# Reading a nanobody interface with a Mesorhizobium thermonuclease family protein

Target, a thermonuclease family protein from Mesorhizobium: MRVFPGAALLLAAALQLAFTPGAGAADVTVVDGDSMIYDGRQVEIWGIIAPSRSETCTTLQNEKWDCGERAFSQLSAAASDPTFACEDKEPGFVVCHAGGLDVGLLLVKEGLVRARQGYKDVEARAREAGIGLWQ

Starting binder, a 120-residue nanobody (VHH): EVQLVESGGGLVQAGGSLRLSCAASGFTSSIKITYWYRQAPGKEREWVAAITSDGSTAYADSVKGRFTISRDNSKNTVYLQMNSLKPEDTAVYYCNVVAEPNIYERTTYWGQGTQVTVSS

Predicted starting complex, target first:
């Protein structure tokens, strides 16, 4: 006797899986290299100061680069990672991780943003290595 | 004294257009970002659009292609041009300004809101 319990059970299981709220990534819109709408909340990344989005920077060799757009693009890439998640650190300021990496720390380490607090040693290393903003 | 004054709301037919203004005065610190929000009766306030001090913009999916945020630095005013209006755009529209009194602080200011009503 072949019963099609799978049609009703599969539909019920498919509906339950389709309606499971925890399966999706956060809804993120990046506004600039340190500011975003995170699940409808207006937040800034703790501990960093990004260049203005349209800002250009100049190297010691007088070469111009789009430092604002670079910071924005890097945060946008991190925000597109399915593991991207943020936790409140201070009112209106969040610490975010993607792939287990602190995104604010990574942005400072790559010389794409300046440190406000907490990441000043990381900034000092980026300055010493002549990376990004420090080139 | 810091003030934000929204204007330009009103009653409009579906498919019509309105331009909202957010005039900022009394700011002694740099404005970082201006946001537009809206709140329909019985609903939570939702983000609509943002513009940075250097003119970069972002939009909620529900308004992309219909709404345009812009600014006039000479008037210290941010605009929301709303085209192809739908009844679901009916809400009180608020501007919100984030200012930076120093590198460690952010201060947020809200306007009083302007009503937009879109009739079918």
């Amino acid at each position: 006797m072949r019963v099609f319990p799978g049609a009703a059970l599969l539909l019920a299981a498919a509906l339950q899986l389709a309606f499971t709220p925890g399966a999706g990534a956060a809804d993120v819109t990046v506004v600039d290299g340190d500011s975003m709408i995170y699940d409808g909340r207006q937040v800034e990344i703790w501990g960093i100061i990004a260049p203005s989005r349209s800002e250009t920077c100049t190297t010691l060799q007088n070469e111009k680069w789009d430092c604002g757009e670079r910071a924005f693009s890097q945060l946008s890439a991190a925000a597109s990672d399915p593991t991207f998640a943020c936790e409140d650190k201070e009112p209106g300021f969040v610490v975010c991780h993607a792939g287990g990496l602190d995104v604010g720390l990574l942005l400072v380490k790559e010389g794409l943003v300046r440190a406000r607090q907490g990441y000043k040693d990381v900034e000092a290393r980026a300055r010493e290595a002549g990376i990004g903003l420090w080139q | 004294e810091v003030q934000l004054v929204e204007s330009g709301g009103g009653l409009v037919q579906a498919g019509g257009s309105l331009r909202l203004s957010c005039a900022a005065s009394g700011f002694t610190s740099s404005i970082k970002i201006t946001y537009w929000y809206r709140q329909a009766p019985g609903k939570e306030r939702e983000w609509v659009a943002a513009i940075t001090s250097d003119g970069s913009t972002a939009y909620a999916d529900s308004v992309k292609g219909r709404f345009t945020i812009s600014r006039d630095n000479s008037k210290n005013t941010v605009y929301l041009q709303m085209n192809s209006l739908k009844p679901e755009d009916t809400a009180v529209y608020y501007c919100n300004v984030v200012a930076e009194p120093n590198i460690y602080e952010r201060t947020t200011y809200w306007g009083q809101g302007t009503q937009v009503t879109v009739s079918s």

The site spans a stretch of the target's strands, carrying Thr29, Val31, Asp32, Ser35, Ile37, Gln42 and Glu44, and neighbouring loops, carrying Asp34, Ile49 to Ser54 and Arg114 to Arg116. The nanobody meets it with all three binding loops (CDR1, CDR2 and CDR3) and some framework residues. Numbering is sequential along each chain and follows no antibody scheme.

However plausible they look, all structures and binding effects here are computed, and none is measured. Each step makes one or two replacements in the incumbent, the best design so far, and is compared with it.

## Step 1: I33W and R106Q

The binder's Ile33, in CDR1, rests against the target's Val31. Its Arg106, in CDR3, packs against the target's Glu44 and forms a salt bridge with it, while lying near the like-charged Arg116. Together, I33W and R106Q are predicted to destabilize the complex greatly.

The variant has no reliable placement on the target, so its contacts cannot be read. Added bulk at 33 or lost charge at 106 could be responsible.

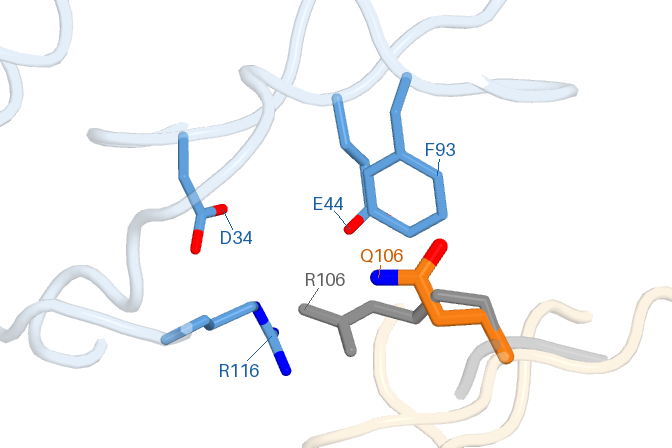
R106Q, overlaid on the earlier pose, near the target's Asp34, Glu44 and Arg116, with the old side chain gray, the new one orange and target residues blue. In every panel, a dashed line is a polar contact in that particular model; the text follows the consensus of the predictions, so the two can differ.

## Step 2: A50L

The binder's Ala50, in CDR2, also touches the target's Val31. As a variant of the incumbent, A50L is expected to be a much weaker binder.

No dependable pose emerges. Leucine is chemically suited to a valine neighbour, so the likelier problem is a lack of room.

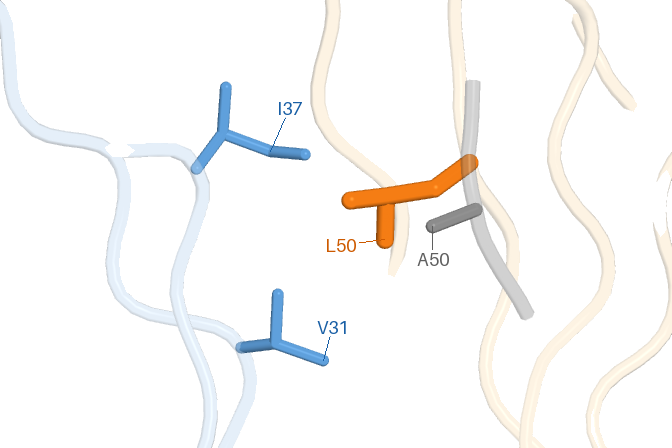
A50L beside the target's Val31 and Ile37.

## Step 3: K32I and I33V

The binder's Lys32, in CDR1, forms salt bridges with the target's Asp34 and Glu44 and a hydrogen bond with Ser35, while Ile33 leans on Val31. In the prediction, K32I with I33V seems to hurt binding badly.

The pose becomes uncertain. Valine trims only one carbon, whereas isoleucine at 32 removes a charge facing two carboxylates. That makes K32I the stronger suspect, although it is not tested alone.

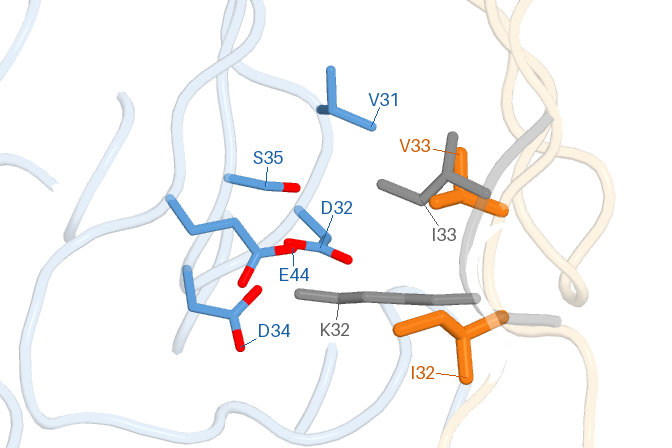
K32I and I33V with the target's Val31, Asp32, Asp34, Ser35 and Glu44.

## Step 4: R106L

This step changes only the binder's Arg106, the salt-bridge partner of the target's Glu44. Far weaker binding is computed for R106L.

The complex cannot be modelled with confidence. Leucine removes any repulsion from the target's Arg116 but cannot pair with Glu44, which suggests that the attraction matters more.

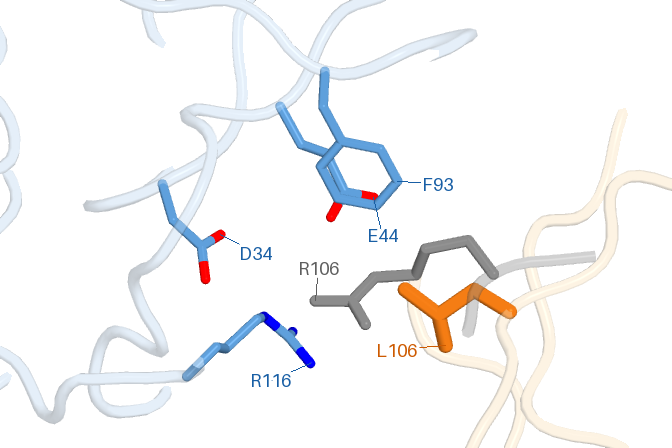
R106L, overlaid on the earlier pose, near the target's Asp34, Glu44, Phe93 and Arg116.

## Step 5: K32E and A58W

The binder's Lys32 bridges the target's Asp34 and Glu44, and its Ala58, in CDR2, only grazes Thr29 and Val31. Against the incumbent, the K32E and A58W variant ranks far lower for predicted binding.

There is no trustworthy pose to inspect. Glutamate would be expected to repel the acids that lysine attracts, and this obscures whatever the tryptophan does.

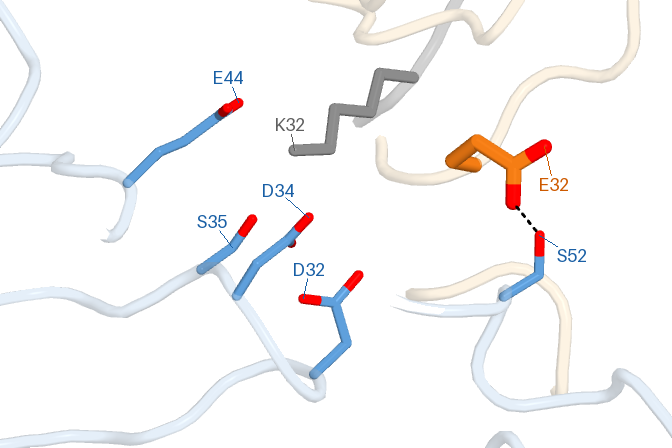
K32E near the target's Asp32, Asp34, Ser35 and Glu44.

## Step 6: D54Y and S56I

In CDR2, the binder's Asp54 hydrogen-bonds to the target's backbone at Arg53 and Ser54, and also bonds to and packs against Ser54 itself. The binder's Ser56 lies against Arg53. The modelled outcome of D54Y with S56I is a much less stable complex.

The binder finds no convincing position. Two larger, greasier side chains may be a poor match for this polar loop.

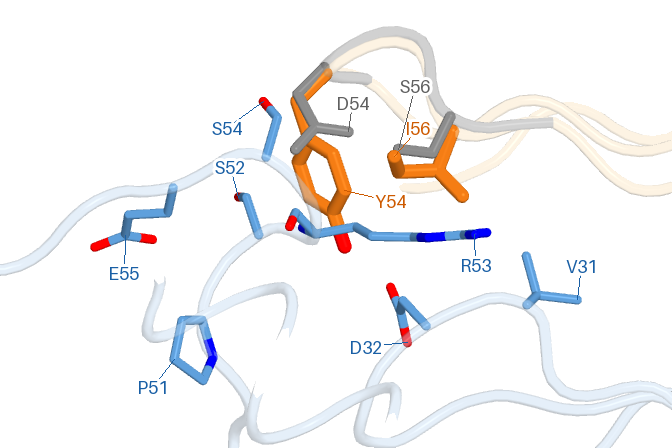
D54Y and S56I, overlaid on the earlier pose, beside the target's Ser52, Arg53 and Ser54.

## Step 7: T57F and Y104D

The binder's Thr57, in CDR2, brushes the target's Arg53, and its Tyr104, in CDR3, brushes Arg116 and Gln117. With T57F and Y104D, the nanobody is predicted to be a far weaker binder.

Its placement is unreliable, and the loss of such light contacts does not explain the result.

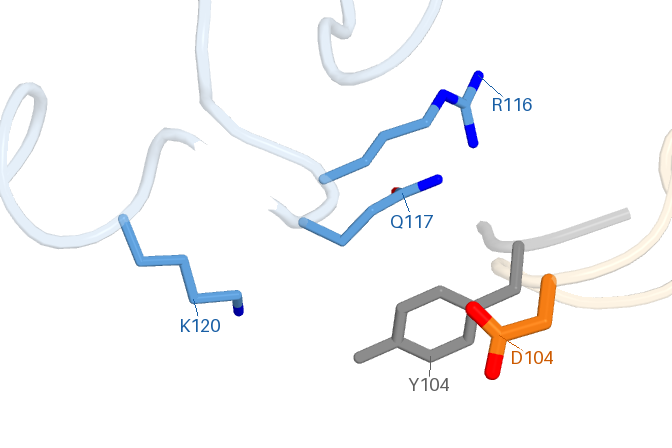
Y104D, overlaid on the earlier pose, near the target's Arg116, Gln117 and Lys120.

## Step 8: K32Y and I33P

The binder's Lys32 engages the target's Asp34, Ser35 and Glu44, and Ile33 touches Val31. K32Y with I33P appears to do serious harm to modelled binding.

No firm pose results. Tyrosine gives up the charge, while proline restricts the backbone and removes its hydrogen-bond donor, so either could disturb CDR1.

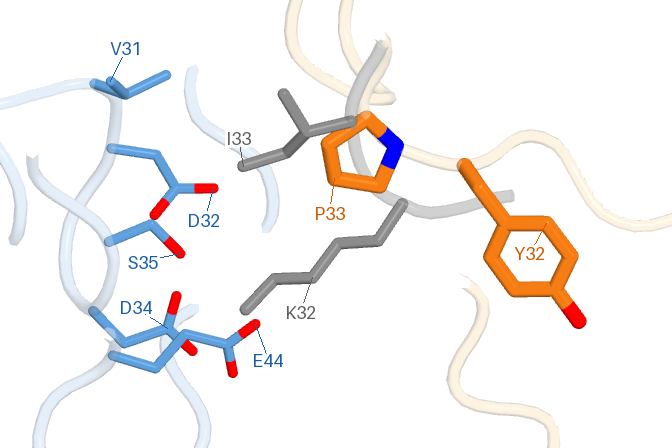
K32Y and I33P, overlaid on the earlier pose, with the target's Val31, Asp34, Ser35 and Glu44.

## Step 9: I33L and S56D

The binder's Ile33 packs against the target's Val31, and its Ser56 against Arg53. For I33L with S56D, the computation gives much weaker binding.

The pose is again in doubt. Leucine is an isomer of isoleucine and aspartate might complement an arginine, so the contacts offer no clear explanation.

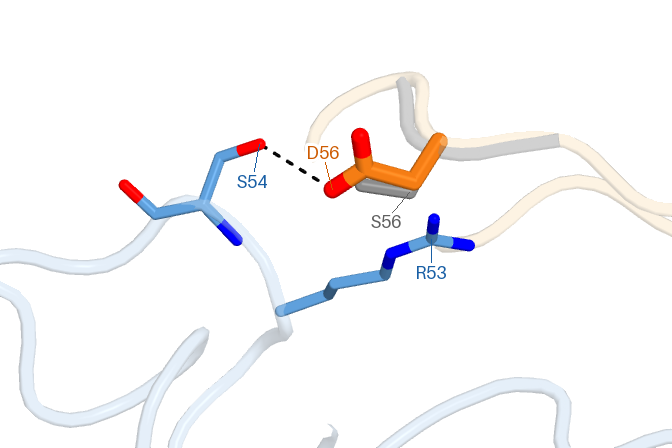
S56D beside the target's Arg53 and Ser54.

## Step 10: N96S and R106W

In CDR3, the binder's Asn96 hydrogen-bonds to the target's Gln42, and Arg106 pairs with Glu44. The N96S and R106W variant ranks far below the incumbent in predicted binding.

No credible complex is obtained. Serine may be too short to reach Gln42, but step 4 suggests that losing the charge at 106 could be enough.

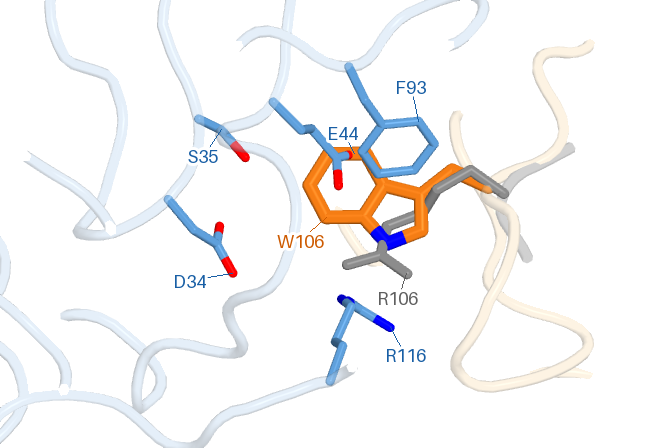
R106W, overlaid on the earlier pose, near the target's Asp34, Glu44, Phe93 and Arg116.

## Step 11: I33M and Y35D

In CDR1, the binder's Ile33 contacts the target's Val31, and Tyr35 lies across Ile37 and Gln42. I33M with Y35D is computed to destabilize the complex severely.

The variant cannot be placed with assurance. Swapping a ring for a short, charged group beside Ile37 is a plausible cause, though methionine may contribute. The starting design remains the incumbent.

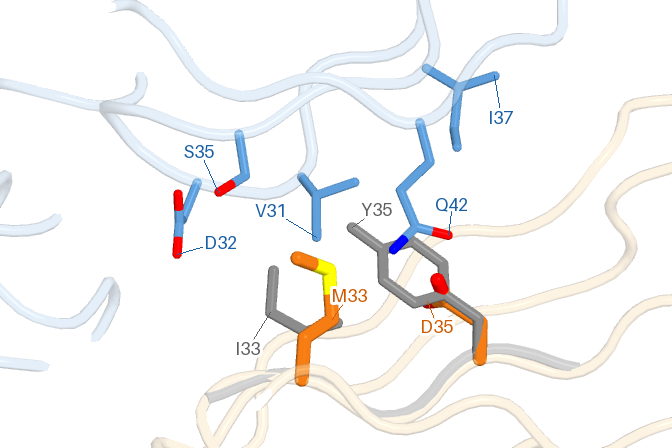
I33M and Y35D, overlaid on the earlier pose, with the target's Val31, Ile37 and Gln42.

## Step 12: K32R and I33N

The binder's Lys32 reaches the target's Asp34, Ser35 and Glu44, and Ile33 touches Val31. As a variant of the incumbent, K32R with I33N is predicted to be a stronger binder, and both replacements are carried forward.

The pose shifts. The binder's Arg32 forms salt bridges with the target's Asp32 and Asp34, hydrogen-bonds to the backbone of its Ala50 and Pro51, and packs against its Ser52. Asn33 keeps the Val31 contact and adds a hydrogen bond to Asp32.

Elsewhere, the binder's Tyr35 and Thr52 gain contact with Val31, and Thr52 also meets Arg53. The binder's Ala50 leaves Val31, and its Asp54 loses its bonds to the target's backbone. The benefit probably comes from engaging the target's Asp32 while keeping a positive charge, but neither replacement can be credited alone.

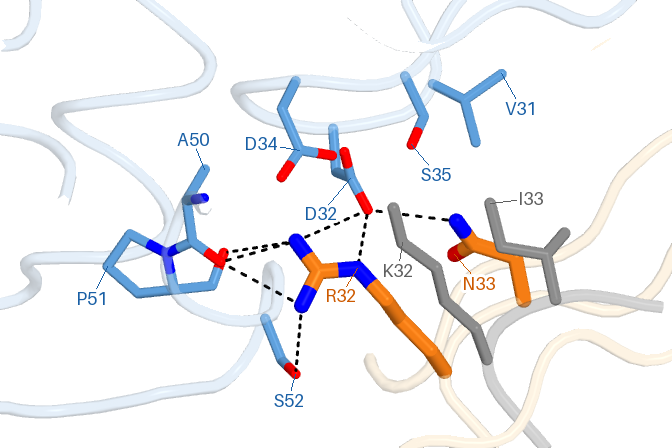
K32R and I33N with the target's Val31, Asp32, Asp34, Ala50, Pro51 and Ser52.

## Step 13: R32Y

The binder's Arg32 now links the target's Asp32 and Asp34 to the loop from Ala50 to Ser52. On this background, R32Y seems to hurt predicted binding greatly and is not kept.

Tyrosine hydrogen-bonds to both aspartates and packs against Asp32, but the salt bridges and its hold on the loop are gone. The binder's Tyr35 and Thr52 lose their new contacts, although its Asp54 regains a backbone bond to the target's Ser54. Neutral hydrogen bonds are apparently a poor substitute for charge here, consistent with steps 3, 5 and 8.

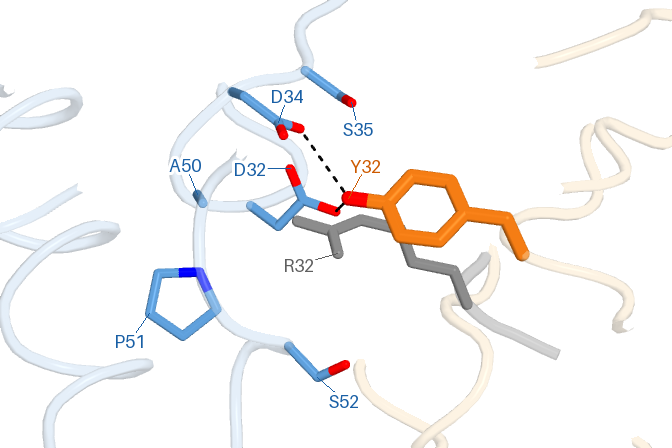
R32Y with the target's Asp32, Asp34, Ala50, Pro51 and Ser52.

## Step 14: R106N

In the incumbent, the binder's Arg106 forms salt bridges with both Asp34 and Glu44 of the target, still close to Arg116. Much weaker binding is computed for R106N, so the incumbent stands.

Asparagine hydrogen-bonds to Glu44 and touches the target's Phe93 in a shifted pose. The binder's Arg32 loses its bond to Pro51 and comes near the like-charged Arg116, while other contacts around Val31 and the loop holding Arg53 are reshuffled. Like glutamine, leucine and tryptophan, asparagine lacks the charge this position seems to need.

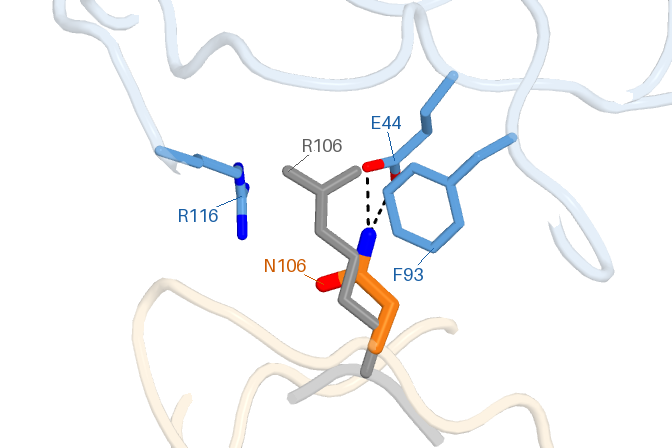
R106N near the target's Glu44, Phe93 and Arg116, with the old binder overlaid on the new pose.

## Step 15: E100S and R106K

In CDR3, the binder's Glu100 skims the target's Ser52, and Arg106 bridges Asp34 and Glu44. Compared with the incumbent, the E100S and R106K variant ranks higher for predicted binding, and it takes over.

Lys106 keeps both salt bridges and the packing on Glu44, adds a hydrogen bond to Ser35 and contact with Ile49, and no longer sits close to Arg116. Ser100 only grazes Ile49. The binder's Ser53 gains a bond to the backbone of the target's Arg53, while Arg32 lets go of Pro51 and Tyr104 of Ile49.

Lysine's compact charged tip may fit better, and removing Glu100 may help near an acidic surface. This step cannot separate the two effects.

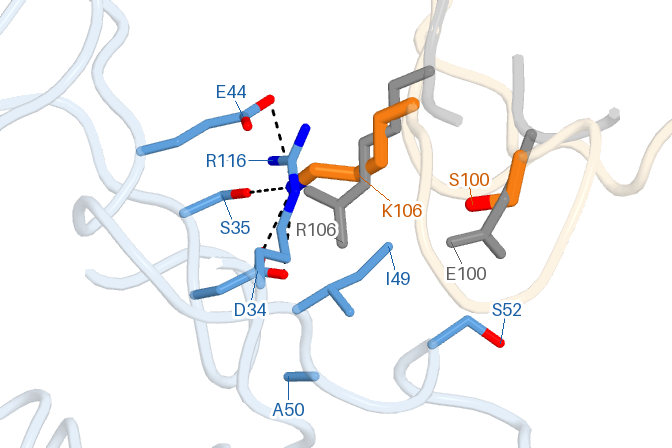
R106K and E100S with the target's Asp34, Ser35, Glu44, Ile49, Ser52 and Arg116.

## Step 16: A58L

The binder's Ala58 makes only faint contact with the target's Thr29. A58L is predicted to stabilize the complex, and it is kept.

Leucine packs against both Thr29 and Val31, probably filling space that alanine leaves open. The binder's Tyr37 also gains packing with the target's Gln42, and its Ser53 gains a hydrogen bond to the target's Ser52. Tryptophan at 58 was tried only alongside K32E, so the size limit remains unknown.

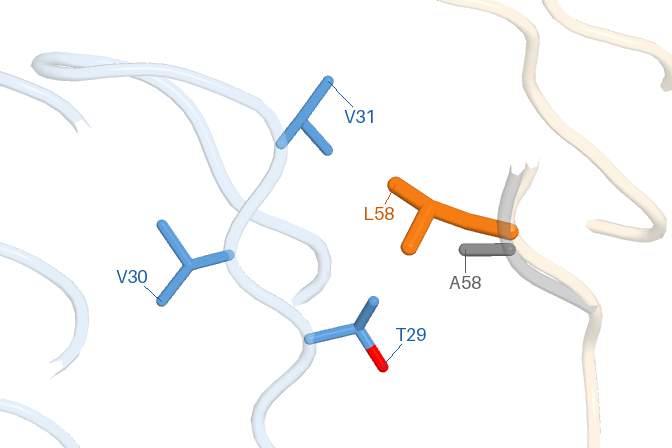
A58L beside the target's Thr29, Val30 and Val31.

## The resulting design

The best design carries K32R, I33N, A58L, E100S and R106K. Its predicted binding is far better than that of the start, and its interface is modelled with confidence.

Final sequence: EVQLVESGGGLVQAGGSLRLSCAASGFTSSIRNTYWYRQAPGKEREWVAAITSDGSTLYADSVKGRFTISRDNSKNTVYLQMNSLKPEDTAVYYCNVVASPNIYEKTTYWGQGTQVTVSS

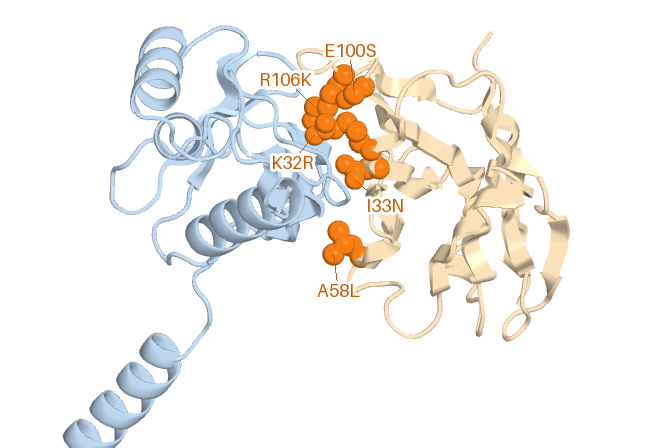
The whole final complex, with the target pale blue, the binder pale orange and the side chains that differ from the start as orange spheres.

## What this target wants from a binder

Above all, the predictions favor positive charges at binder positions 32 and 106, facing the target's Asp32, Asp34 and Glu44. The best arrangement found is arginine at 32 and lysine at 106, with asparagine at 33 supplying a further hydrogen bond to Asp32.

They also favor well-fitted packing over the target's Thr29, Val31 and Ile37, shared among the binder's Tyr35, Trp47, Thr52 and Leu58. At the edges, the binder's Tyr37 bonds to Gln42, its small polar Ser53, Asp54 and Ser56 hold the target's loop from Ser52 to Ser54, and Ile103 and Tyr104 rest on Arg114. These supporting positions are not tested singly.

The predictions argue against neutral or acidic side chains at 32, neutral ones at 106, and leucine at 50, at least in the starting design. With less certainty, since the replacements come in pairs, they also discourage an acid at 35 and bulky, greasy groups at 54 and 56.